Client: A tyrosine, aromatic ring and hydroxyl together, sits in a loop of my target, an Imm51 family immunity protein from an uncultured Oscillibacter species. The target sequence is: MADYVSVVTHNNEVDISLVASDPKVLALGGKLGALCPEAYMNGYNWDALLRCYLEKNPPDILEGLDPDPEADTYTAHWPLTPESEARAKRFEEIIRSLVEHEEELCRIVREEGGEIEWD

My starting binder is this nanobody: QVQLQESGGGLVQAGGSLRLSCAASGSTFPIYQMGWYRQAPGKQREFVAISIIKRIKYAGSVKGRFTISRDNAKNTVYLQMNSLEPEDTAVYYCNVGDGEGFYWGQGTQVTVSA

Consultant: That tyrosine is target Y40, with both chains numbered sequentially rather than by an antibody scheme. Every structure and binding effect here is computed from a prediction of the interface, not measured. The starting nanobody has no reliable placement on the target, and it is our first parent sequence.

Client: Does G101Y, in the binder's CDR3, reduce binding?

Consultant: Yes, it is predicted to. A large ring replaces a flexible glycine, but neither version docks convincingly, so contacts cannot explain the drop.

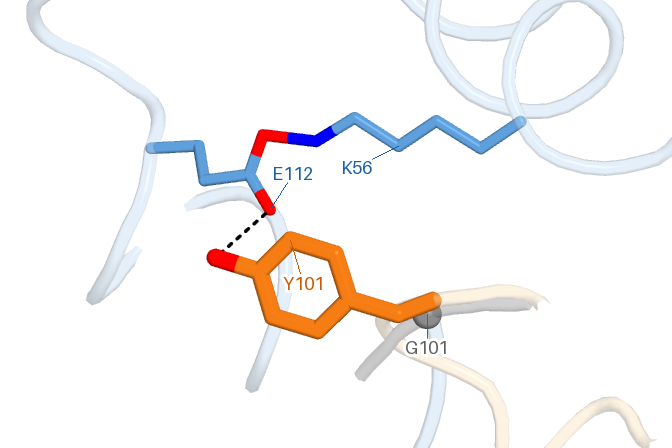
G101Y near target K56 and E112, with the old binder laid onto the new pose, the old residue gray, the new orange and the target's residues blue. These views use one predicted model apiece and draw its polar contacts as dashes; the text counts only contacts that most of the models share.

Client: Can the F102L mutant, also in CDR3, out-bind the parent sequence?

Consultant: No, it falls short in the prediction. Leucine stays hydrophobic but gives up the flat ring, and there is still no trustworthy pose to interpret.

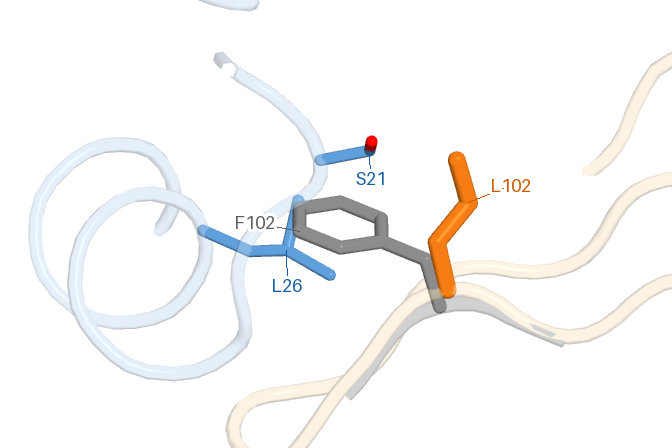
F102L near target S21 and L26, with the old binder laid onto the new pose.

Client: If I52Q were made in CDR2, would binding suffer?

Consultant: Yes, it is expected to. The side chain turns polar, and the placement stays uncertain.

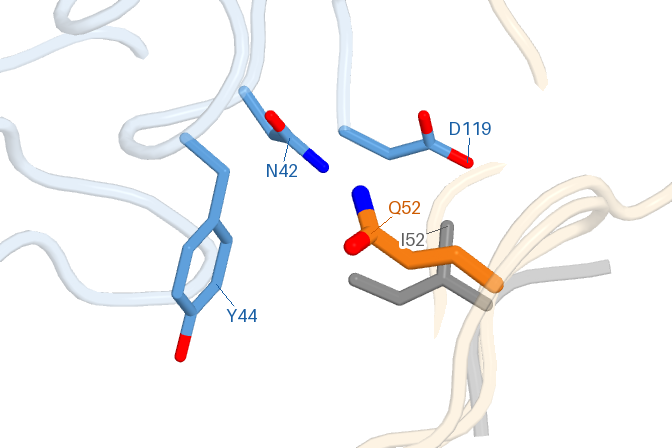
I52Q with target N42, Y44 and D119.

Client: Does Q33S+I50M+I53F, across CDR1 and CDR2, reduce binding?

Consultant: Yes, computed binding falls. With the swaps made together and no dependable pose, none can be singled out.

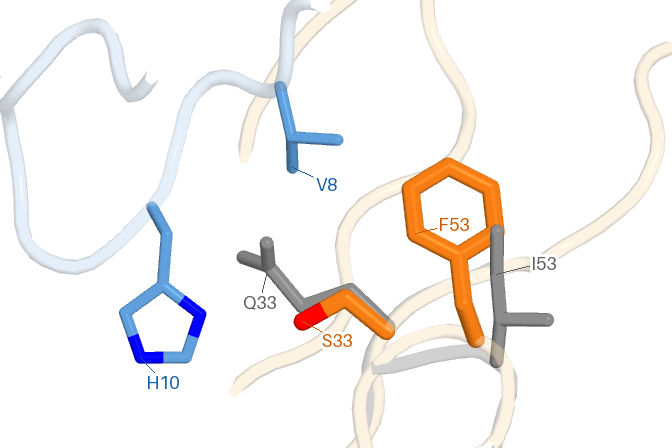
I53F and Q33S near target V8 and H10, with the old binder laid onto the new pose.

Client: Can I53P, in CDR2, out-bind the parent sequence?

Consultant: Yes, by a large predicted margin. The nanobody now settles into a definite position, with P53 against target Y40. Proline often rests well on aromatic rings, and it restricts the backbone, so it may also hold CDR2 in a suitable shape. This mutant becomes the parent sequence.

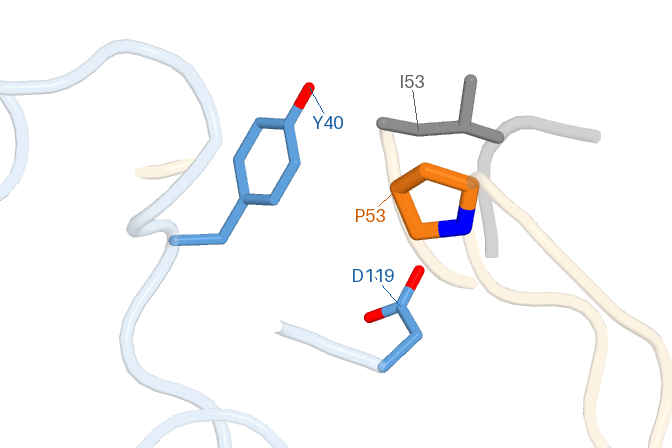
I53P with target Y40 and D119.

Client: If K57R were made in CDR2, would binding suffer?

Consultant: No, it is predicted to hold about steady. Lysine and arginine both lie against Y44, on a target helix, and these long, positive side chains seem to do the same job. The parent sequence keeps K57.

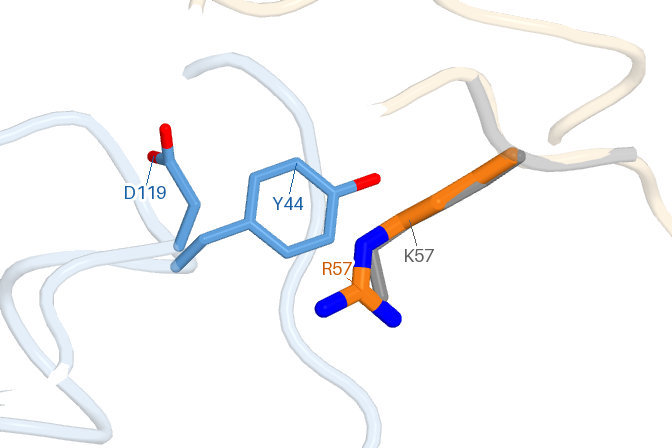
K57R with target Y44 and D119.

Client: Does Y32R+I50Y+K57M, across CDR1 and CDR2, reduce binding?

Consultant: Yes, sharply, in the prediction. In the parent sequence, binder Y32 rests on target Y40, I50 on Y44 and A71, and K57 on Y44. The mutant disturbs all these positions and no longer docks reliably, so the blame cannot be divided.

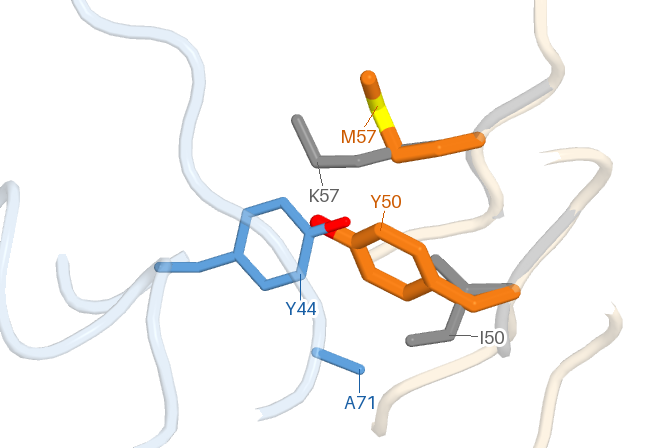
I50Y and K57M near target Y44 and A71, with the mutant laid onto the earlier design's pose.

Client: Can R55Y, in CDR2, out-bind the parent sequence?

Consultant: No, its modelled binding falls far short. R55 hydrogen-bonds to the backbone of D119, the target chain's acidic last residue, and with tyrosine the pose becomes uncertain. A stiff, neutral ring probably cannot match arginine's reach and charge.

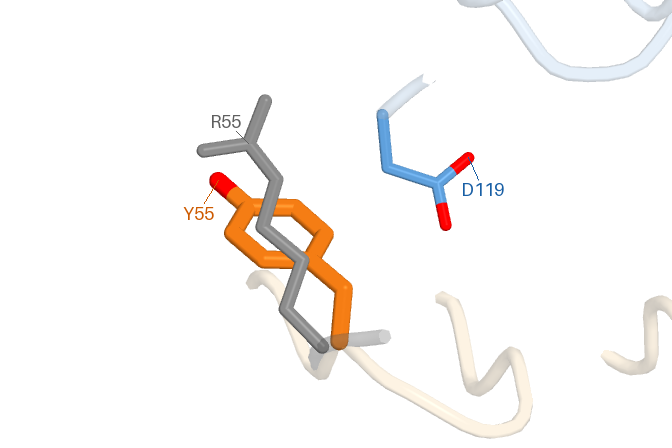
R55Y near target D119, with the mutant laid onto the earlier design's pose.

Client: If Y32W were made in CDR1, would binding suffer?

Consultant: Yes, predicted binding would suffer. Tryptophan keeps tyrosine's contact with target Y40 and also reaches N42, so the contacts do not explain the loss. Touching more of the target is no guarantee of a better fit.

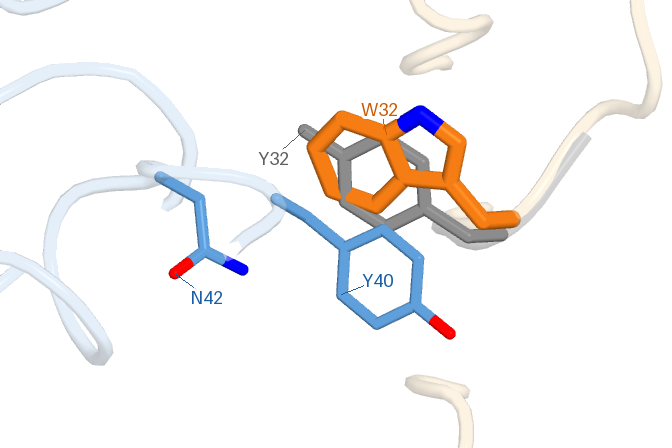
Y32W with target Y40 and N42.

Client: Does I50L, in CDR2, reduce binding?

Consultant: Yes, the computed loss is large. Isoleucine touches both target Y44 and A71, while leucine keeps only Y44. Binder I52 also leaves Y44, and K54 loses its packing and backbone hydrogen bond with target D119. Moving a side-chain branch by one carbon seems enough to unsettle the loop.

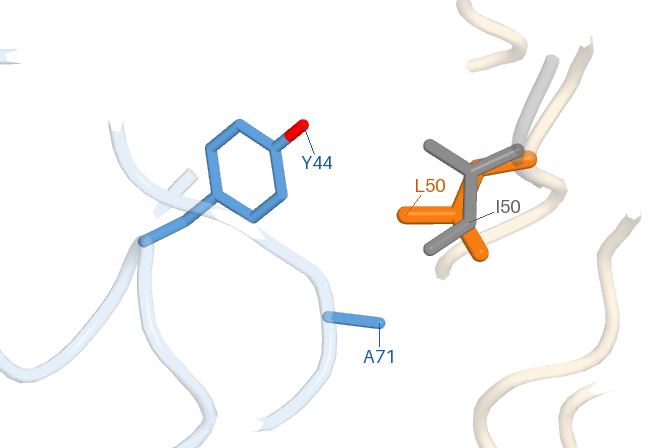
I50L with target Y44 and A71.

Client: Can K57Y, in CDR2, out-bind the parent sequence?

Consultant: No, it is predicted to fall far behind. Lysine lies along target Y44, whereas the tyrosine mutant has no dependable pose. Since arginine is tolerated, the position may want a flexible, positive chain near the target's acidic end.

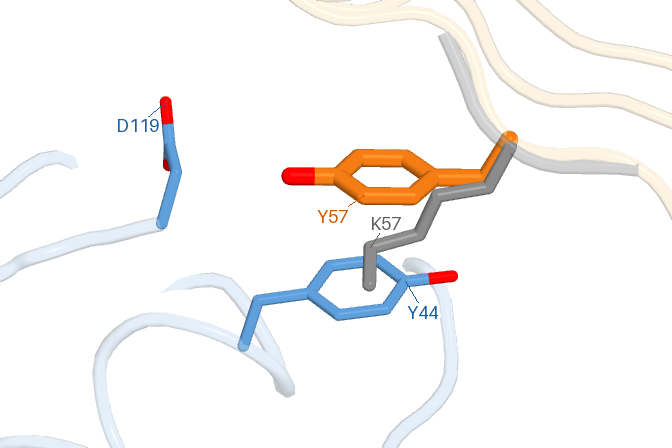
K57Y near target Y44 and D119, with the mutant laid onto the earlier design's pose.

Client: If Y32I were made in CDR1, would binding suffer?

Consultant: Yes, heavily, by the prediction. Tyrosine leans on target Y40, and with isoleucine the docking is no longer reliable. Branching right beside the backbone may fit poorly here.

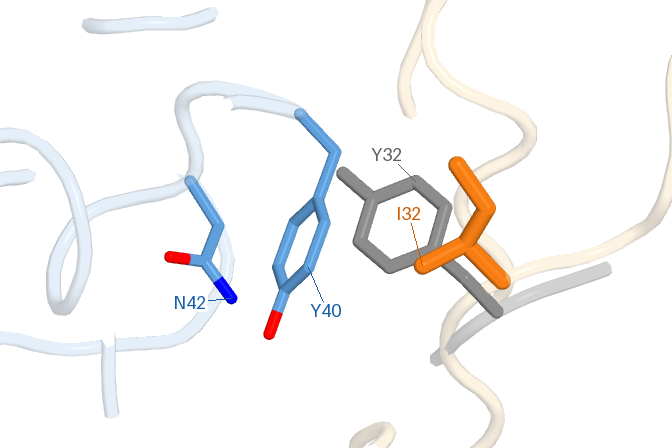
Y32I with target Y40 and N42.

Client: Does I52L, in CDR2, reduce binding?

Consultant: No, it increases predicted binding. Leucine touches target Y44 and D119 just as isoleucine does, but its surroundings shift. Binder R55 gains packing against D119 and F102 against A71, while Q33 loses its packing against A71 and K54 against D119. The benefit may lie in that resettling. The very swap that hurts at position 50 helps here, and L52 joins the parent sequence.

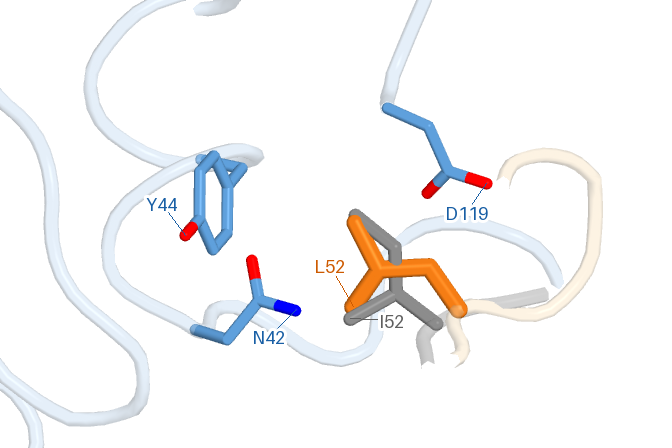
I52L with target N42, Y44 and D119.

Client: Can Y32L+K57R+E100G, spanning all the CDRs, out-bind the parent sequence?

Consultant: Yes, it is predicted to. L32 keeps the contact with target Y40, so a ring is not essential there. R57 stays on Y44 and adds a hydrogen bond to the D119 backbone. G100, like the glutamate it replaces, only grazes target L26. Elsewhere, binder Q33 now hydrogen-bonds to and rests against Y40, and F102 gains Y40 while losing A71.

K57R alone ties in an earlier background, and the other swaps are never tested singly, so the credit belongs to the set. All of them enter the parent sequence.

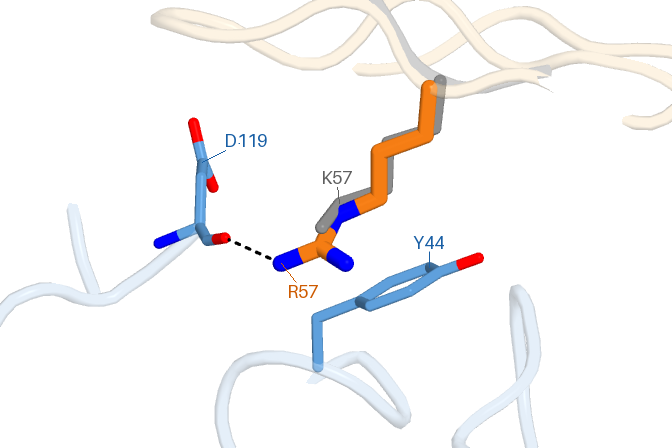
K57R with target Y44 and D119.

Client: If F102I were made in CDR3, would binding suffer?

Consultant: Yes, a steep drop is expected. F102 nestles among target A20, S21, L26, Y40, N42 and D72, and the isoleucine mutant has no reliable placement. A broad, flat ring probably fills that space better than a branched chain, which also fits the F102L result.

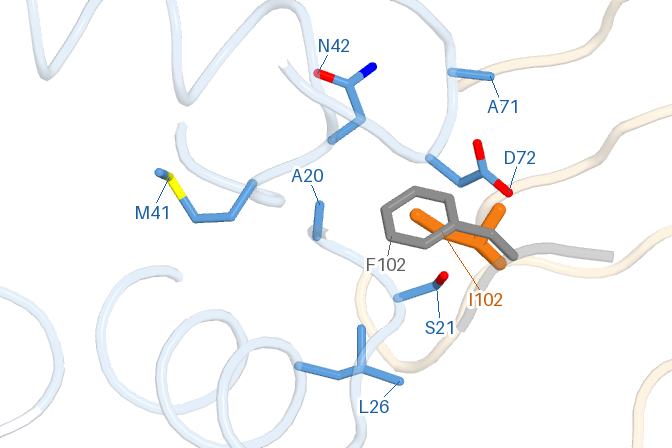
F102I with target A20, S21, L26, M41, N42, A71 and D72.

Client: Does L52Y+R57S+F102M, in CDR2 and CDR3, reduce binding?

Consultant: Yes, greatly, as computed. L52 and R57 both engage target Y44 and D119, and F102 fills the patch beside Y40. The mutant adds bulk at 52, removes length and charge at 57 and drops the ring at 102. Its pose is uncertain, and any of these swaps could be responsible.

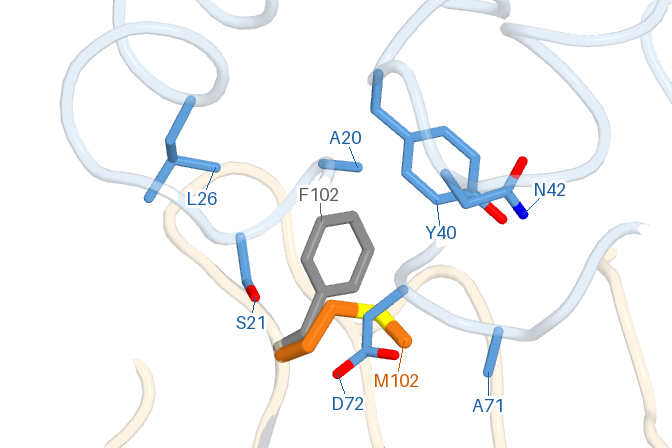
F102M near target A20, S21, L26, Y40, N42, A71 and D72, with the mutant laid onto the earlier design's pose.

Client: Which design comes out best overall?

Consultant: The one carrying Y32L+I52L+I53P+K57R+E100G, with a confidently modelled interface and far better predicted binding than the start. Its sequence is: QVQLQESGGGLVQAGGSLRLSCAASGSTFPILQMGWYRQAPGKQREFVAISLPKRIRYAGSVKGRFTISRDNAKNTVYLQMNSLEPEDTAVYYCNVGDGGGFYWGQGTQVTVSA

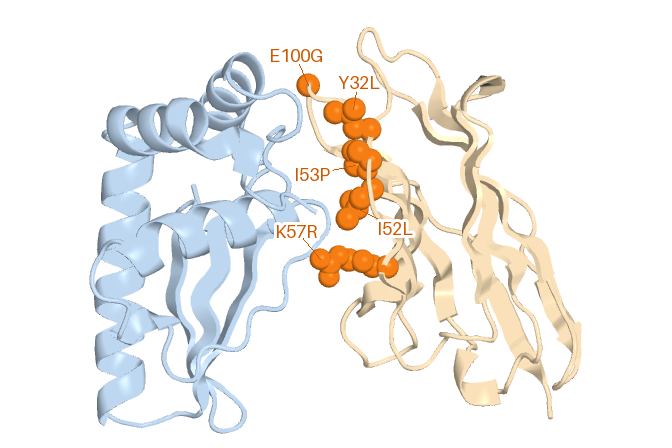
The whole final complex, with the target pale blue, the binder pale orange and side chains that differ from the start as orange spheres.

Client: So what does this target want from a binder?

Consultant: The predictions favor surrounding target Y40 with proline at binder position 53, leucine at 32, a hydrogen-bonding glutamine at 33 and phenylalanine at 102. Against target Y44, they favor precisely shaped aliphatic chains, isoleucine at 50 and leucine at 52.

Toward the target's acidic residues they favor long, positive side chains, with R55 and R57 meeting D119 and K54 forming a salt bridge with E38. Binder Y37, N95 and W104 support the target loop from E70 to D72, though no mutant tests them.

They disfavor tyrosine at 55 or 57, tryptophan or isoleucine at 32, leucine at 50 and losing the ring at 102. Hydrophobic side chains are not interchangeable on this surface, where even isoleucine and leucine give different predicted binding.